The binder covered a patch of the target, a UBC core domain-containing protein from Endopterygota, that ran from a positively charged helix near the N terminus, across the following loop and the exposed face of a β-sheet, to the C-terminal tail. Arginines and lysines bordered a small nonpolar area on the sheet.

The target sequence was: MSGIAIARLAEERKAWRKDHPFGFVARPTKNPDGSLNLMSWECAIPGKKSTPWEGGLYKLRMIFKDDYPSSPPKCKFEPPLFHPNVYPSGTVCLSLLDEEKDWRPAITIKQILLGIQDLLNEPNVKDPAQAEAYTIYCQNRLEYEKRVKAQARAMAPQE

The starting binder, a helical minibinder of 83 residues, was: MLEELLEKAKEAKTPRERGIYFRQIAELVREERFDLQELENAYQRIHDIFFATDGSGISAAYEAITAVEKALEEEEKAEAARQ

Predicted starting complex, target first:
């Protein structure tokens, strides 16, 4: 029910503003009339320290359905990332975000974003979502890390 | 003025210039009192600028975001205490 989803997302917005992980950004977008659209969020995930992802700030959109929190949001990197578990569209492939796998209604936006950050440096070889990054990851780890570091530099915000 | 600083941050031509205005916003919000509507508007506009510019002036933008978050929490508590 959209009323339940809106109430839950309003609650999550307040919780996020009071306590969010350092370096993460997340907020609802706006409808054309200027009001908040709680069903669509713009987010930014920093690359984890001491990984090839460090320094990059990876933007993604979370899109919620009317039956949230019964169903997970669709999480989509914009622009799409070079990563074995990210579809060419940018959509994140993660069991935490799969209603038939590990999704549970109690999972929060904070937990989703932290889980996606962990996924960046912990690819799941059993769930390939794009051929390019998956193939390189499996066949040439040196080249994979080189590509990830170049991406981190390209997606580093300017001071 | 908060609104003037927000507009200057939006119109800034370089990350350094934008960062200056974001830091001024953070300082203003810490030092002066704003109502919930003003703070909500600032919060959303800082994020609009952040995403439109791919995080230009990131350290200062994040500082402004967190300053407004703290001010929002304090004003929400103050409003609750008045009821």

All structures and binding effects described here were predicted by computation, and none was measured experimentally.

In the starting model, the binder's third helix presented Glu40 and Asp48 to the basic border and laid Phe50 and Phe51 on the sheet around target Val25. Its fourth helix set Tyr62 against the loop beginning at target His20, with Ile58 and Ser59 beside the tail. Each mutant was made from, and compared with, the best design so far, called the template.

The first mutant combined aspartate 35 to serine, glutamine 44 to glutamate and glutamate 73 to glutamine, and predicted affinity increased. Binder Gln44 had hydrogen-bonded to target Arg13, whereas Glu44 formed salt bridges with Arg13 and Arg27. Binder Gln73 gained a hydrogen bond to the backbone of target Arg17 and rested against Lys18, although binder Glu76 lost its salt bridge to Arg17. Position 35, in a loop, made no lasting contact in either form. An added acid among basic residues plausibly helped, but no substitution was tested alone. All three entered the template.

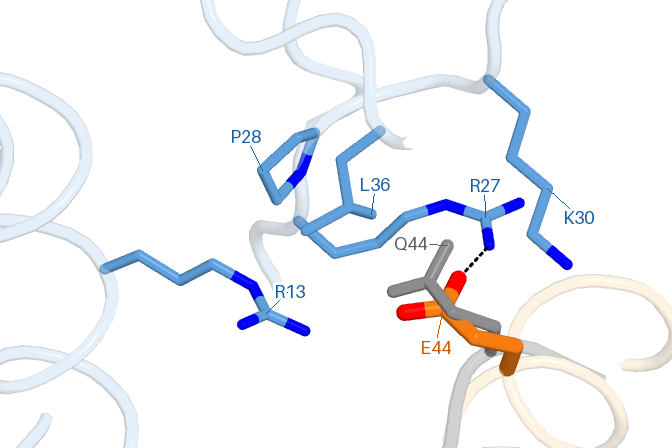
Glutamine 44 to glutamate, with the old side chain in gray, the new one in orange, and target residues including Arg13, Arg27 and Lys30 in blue. Dashes in these pictures mark polar contacts in a single prediction; the text counts only contacts that most of the models share.

Serine 59 to asparagine, early in the fourth helix, was computed to be unfavorable. Serine had hydrogen-bonded to the target's terminal Glu159 through both side chain and backbone, while asparagine merely lay against it. Binder Ile58 picked up a backbone hydrogen bond there, but binder Tyr62 lost contact with target Val25. The short hydroxyl probably fitted the tail better, and Ser59 stayed.

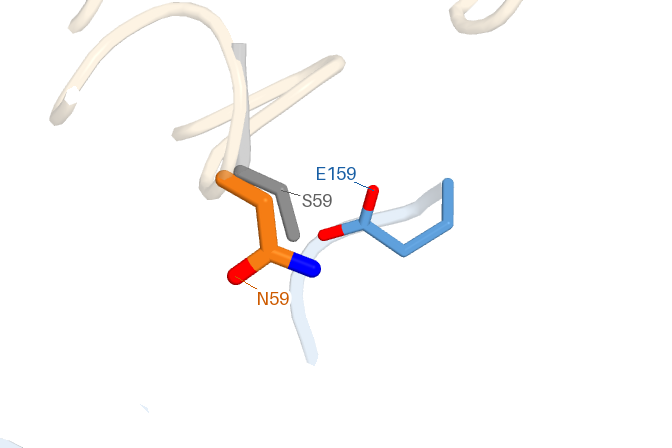
Serine 59 to asparagine, beside target Glu159.

With phenylalanine 22 to tyrosine, in the binder's second helix, predicted affinity increased. Neither ring made a persistent contact with the target, so the interface offered no explanation, though an effect on the binder's own fold was possible. Tyr22 was carried forward.

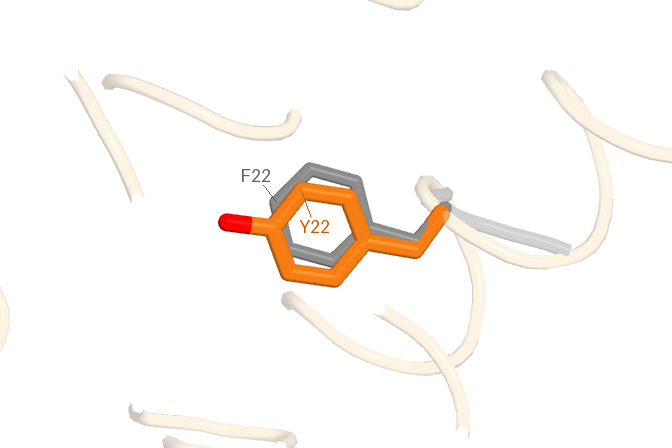
Phenylalanine 22 to tyrosine in the binder, with no target residue near enough to be drawn.

Proline 15 to valine, glutamate 69 to asparagine and leucine 72 to lysine together decreased predicted affinity sharply. In the second helix, Val15 met the target's tail much as proline had. In the fourth, Asn69 hydrogen-bonded to target Arg17 but gave up His20, and Lys72 brought a positive charge close to target Arg13 and Arg17. Hydrogen bonds also shifted around binder Tyr62, and one between binder Ser59 and the tail disappeared. Charge repulsion and a looser hold on His20 were both reasonable suspects, and the template was kept.

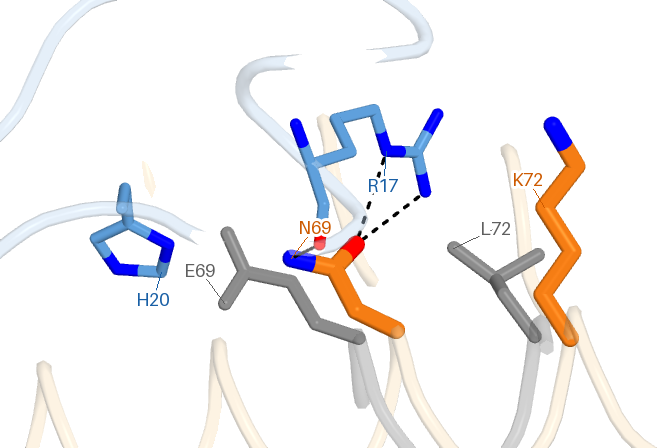
Glutamate 69 to asparagine and leucine 72 to lysine, with target Arg17 and His20.

Phenylalanine 50 to tyrosine was computed to be strongly unfavorable and was dropped. The ring still sat on target Val25 and Leu57 and now reached Ala44 as well, so lost contacts did not account for the result. More likely, the hydroxyl was pushed into a nonpolar spot, where it would shed water without gaining a hydrogen bond in return.

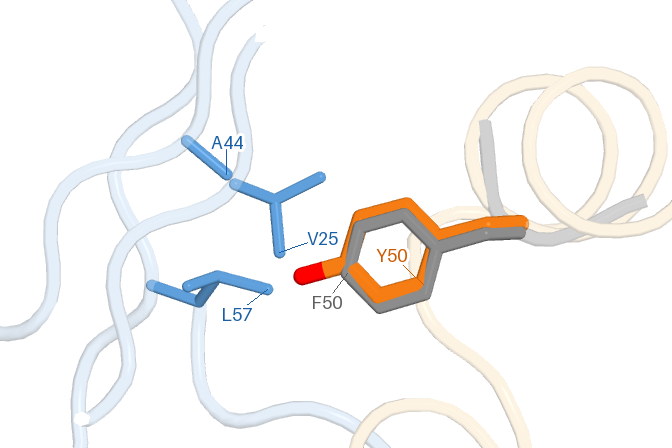
Phenylalanine 50 to tyrosine, against target Val25, Ala44 and Leu57.

Leucine 72 to isoleucine left predicted affinity essentially unchanged. Leucine had only grazed target Arg17, and its isomer made fuller contact to no evident benefit. This peripheral position seemed indifferent to the branching of an uncharged side chain, and the template retained Leu72.

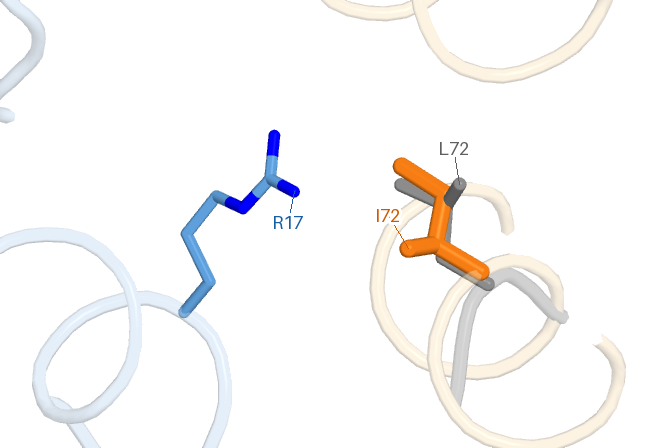
Leucine 72 to isoleucine, next to target Arg17.

Changing tyrosine 62 to alanine decreased predicted affinity. The tyrosine had nestled against target His20, Phe22, Gly23 and Val25, hydrogen-bonding to His20 and to the backbone of Pro21 and Gly23. Alanine kept none of this, and binder Glu69 also lost its packing against His20. The loop apparently suited a ring that could both cover it and engage its exposed backbone, and Tyr62 remained.

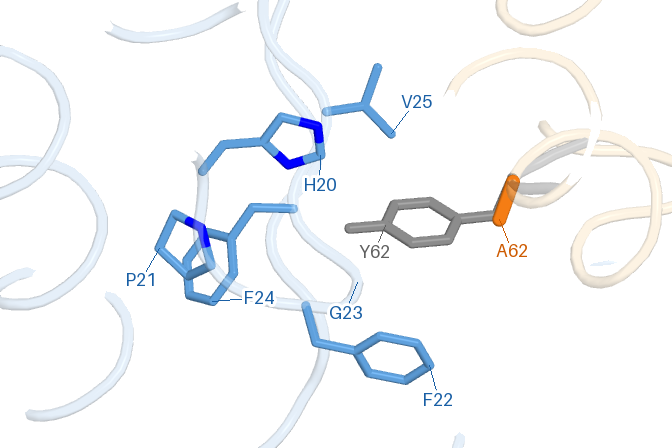
Tyrosine 62 to alanine, with the target segment from His20 to Val25.

The next mutant carried glutamate 40 to lysine, phenylalanine 50 to tryptophan and leucine 72 to isoleucine, and was computed to be highly unfavorable. It could not be placed reliably on the target, so its contacts were unknown. Lys40 reversed a charge that had paired with target Arg13 and Arg17, and Trp50 may have been too large for the site at target Val25 and Leu57. Since Ile72 alone had been neutral, suspicion fell on those two without distinguishing between them. None was kept.

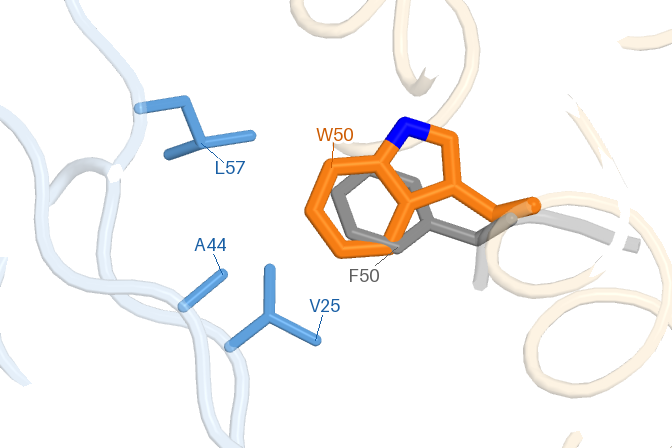
Phenylalanine 50 to tryptophan, with the mutant laid onto the template's pose near target Val25, Ala44 and Leu57.

Predicted affinity decreased with glutamate 69 to methionine. Methionine lay along target Arg17 and His20 as glutamate had, but the hydrogen bond to His20 was gone. That suggested the carboxylate contributed something a nonpolar chain of similar length could not, and Glu69 was retained.

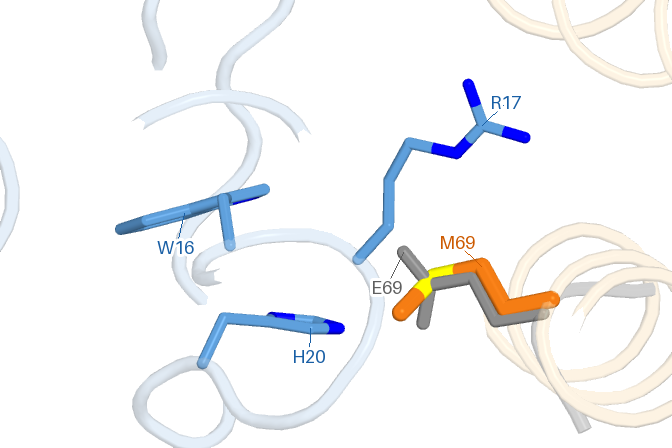
Glutamate 69 to methionine, with target Trp16, Arg17 and His20.

Combining phenylalanine 51 to glutamate, isoleucine 58 to leucine and glutamate 69 to tyrosine gave a large decrease in predicted affinity. No trustworthy arrangement of the complex emerged, leaving only the old contacts to reason from. Glu51 would have put an acid where a ring had covered target Val25, Glu42 and Cys43, inviting repulsion from Glu42. Leu58 reshaped a side chain that met the tail, and Tyr69 removed the carboxylate that bonded to target His20. Their effects could not be separated, and the template stood.

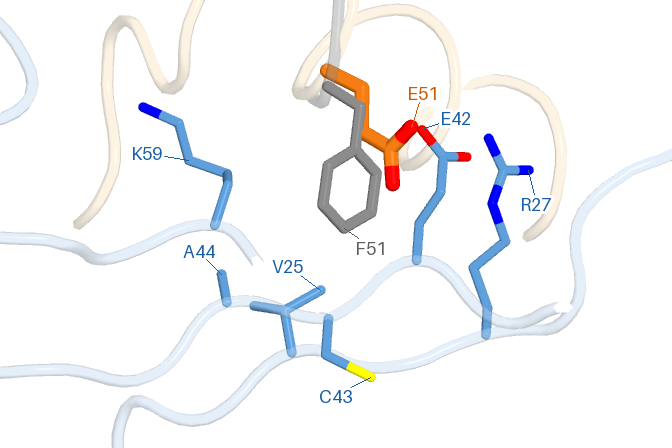
Phenylalanine 51 to glutamate, with the mutant superposed on the template's pose near target Val25, Glu42, Cys43 and Lys59.

Isoleucine 58 to lysine was computed to be unfavorable and was not adopted. Isoleucine had leaned on target Pro157 and Glu159. Lysine kept the proline contact and made a backbone hydrogen bond to Glu159, but its amine found no salt bridge. A branched hydrocarbon seemed to fit against the tail better than a flexible, charged chain.

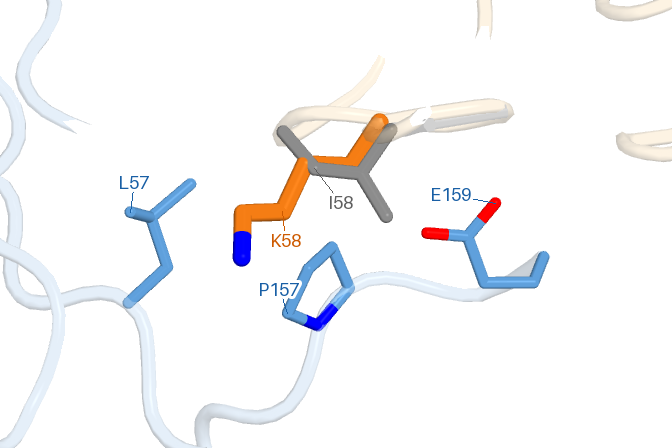
Isoleucine 58 to lysine, among target Leu57, Pro157 and Glu159.

Histidine 47 to leucine, in the third helix, increased predicted affinity. Both side chains rested against target Arg27, but with leucine present, binder Phe51 reached that arginine too. Arginine offers a hydrocarbon stem as well as a charge, and a moderately sized nonpolar neighbor may have let the helix settle more snugly around it. Leu47 joined the template.

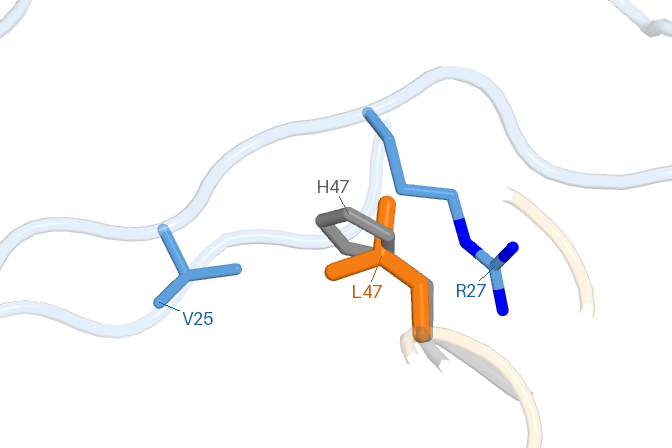
Histidine 47 to leucine, beside target Val25 and Arg27.

At the same position, leucine 47 to tyrosine was computed to be strongly unfavorable. Tyrosine kept the contact with target Arg27 and added Val25, and binder Glu44 and Phe51 gained contacts as well, while binder Glu69 lost its packing against target His20. These changes did not readily explain so large an effect. Perhaps the bigger ring altered how the helices sat on the target. Leu47 stayed.

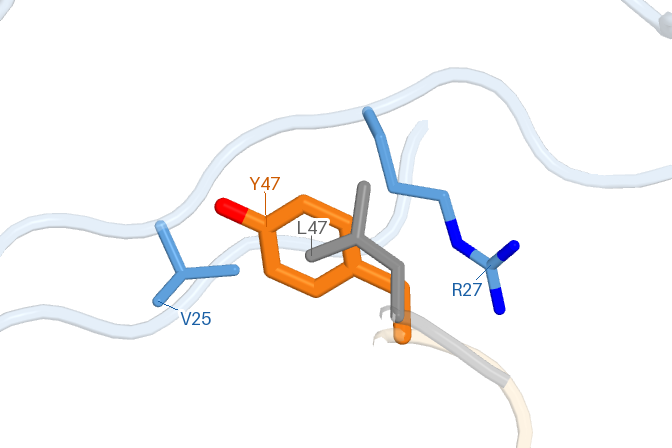
Leucine 47 to tyrosine, beside target Val25 and Arg27.

A mutant with glutamate 40 to aspartate, leucine 47 to isoleucine and phenylalanine 51 to leucine showed a steep decrease in predicted affinity. Asp40 and Ile47 preserved their predecessors' partners. Leu51 stayed against target Glu42 and made a backbone hydrogen bond to Lys59, but no longer touched Val25, Arg27 or Cys43. Binder Glu44 and Asp48 also lost their salt bridges to target Lys30. The missing ring was a plausible cause, although this mutant did not isolate it, and all three were discarded.

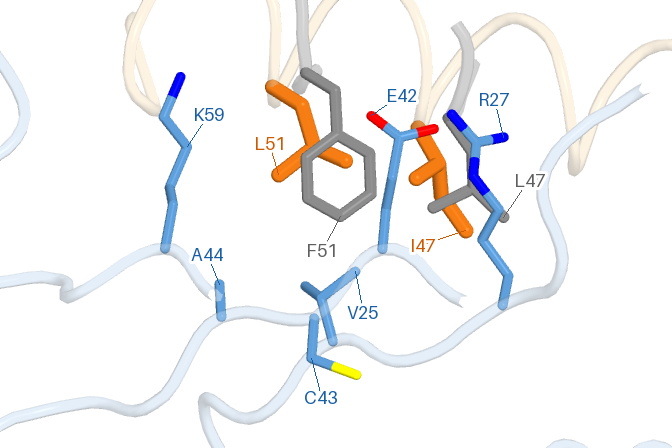
Phenylalanine 51 to leucine and leucine 47 to isoleucine, with target Val25, Arg27, Glu42, Cys43 and Lys59.

Glutamate 69 to methionine came up again, now on the template containing Leu47, and predicted affinity decreased greatly. The hydrogen bond to target His20 was lost as before. This time binder Tyr62 also lost its packing against His20 and its bond to the backbone of target Pro21, which may explain the heavier penalty. Glu69 again remained.

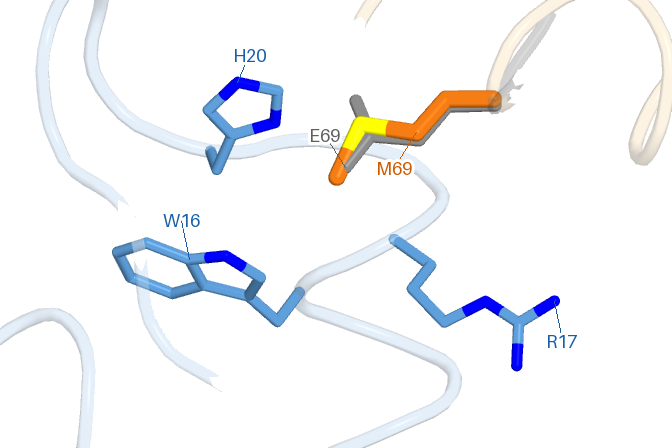
Glutamate 69 to methionine, near target Trp16, Arg17 and His20.

Phenylalanine 51 to tyrosine was computed to be very unfavorable. The tyrosine hydrogen-bonded to the backbone of target Glu42 and touched Lys59, but left Cys43, and binder Glu44 lost its salt bridge to target Lys30. Accommodating the hydroxyl may have displaced the ring at a cost the new bond could not repay. The template kept Phe51.

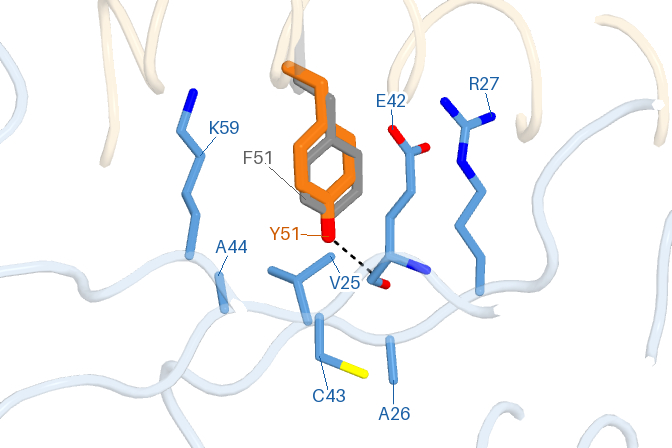
Phenylalanine 51 to tyrosine, with target Val25, Arg27, Glu42, Cys43 and Lys59.

With tyrosine 43 to glutamine, in the third helix, predicted affinity decreased steeply. The ring had lain against target Arg17, and glutamine replaced that packing with a hydrogen bond. An aromatic face can shelter an arginine and interact with its charge, which was probably worth more than a bond made in competition with water. Tyr43 was kept.

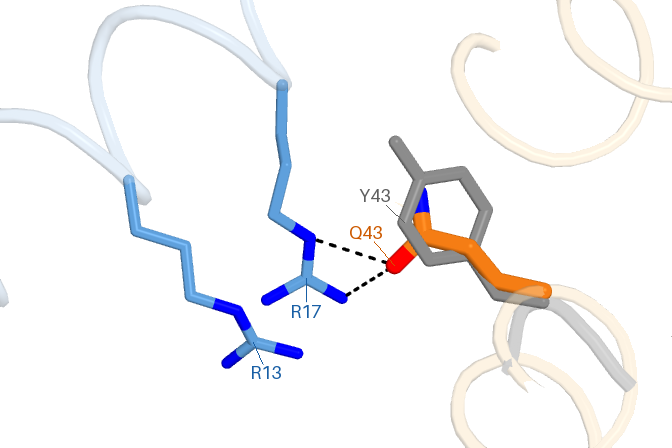
Tyrosine 43 to glutamine, with target Arg13 and Arg17.

The best design overall was therefore the template carrying Tyr22, Ser35, Glu44, Leu47 and Gln73. Its predicted affinity was far higher than that of the starting binder, and its interface was modelled with confidence.

Its sequence was: MLEELLEKAKEAKTPRERGIYYRQIAELVREERFSLQELENAYERILDIFFATDGSGISAAYEAITAVEKALQEEEKAEAARQ

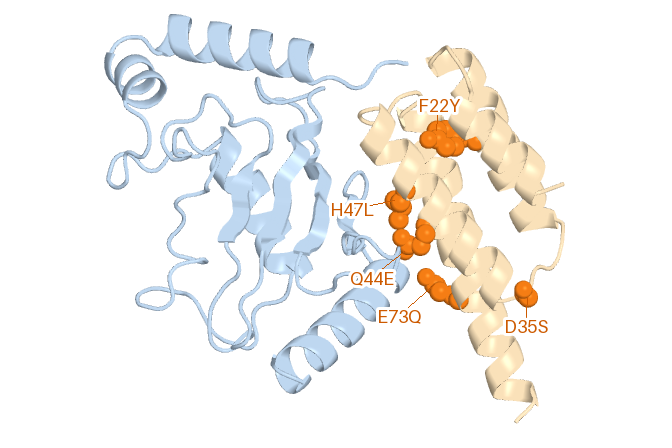
The whole final complex, with the target in pale blue, the binder in pale orange and the side chains that differ from the start as orange spheres.

Taken together, the predictions favored a nonpolar center on the target's sheet, with phenylalanines at binder positions 50 and 51 over target Val25 and leucine at 47 against target Arg27. Around it, the best design faced target Arg13, Arg17, Arg27 and Lys30 with acids at binder positions 40, 44 and 48, though their separate contributions were never isolated. The predictions also favored an aromatic ring at 43 against target Arg17, tyrosine at 62 and glutamate at 69 to hydrogen-bond with the target's His20 loop, and isoleucine at 58 and serine at 59 along the tail. Away from the interface, they preferred tyrosine at binder position 22.

The models argued against adding hydroxyls to the central phenylalanines, putting a ring as large as tyrosine at 47, removing the rings at 43 or 62, or giving up the hydrogen bonds at 59 and 69. Less directly, from combined substitutions, they cautioned against lysines facing the target's basic helix. Extra contacts alone were a poor guide to predicted affinity, which seemed to depend more on matching each side chain's size and polarity to the patch of target beneath it.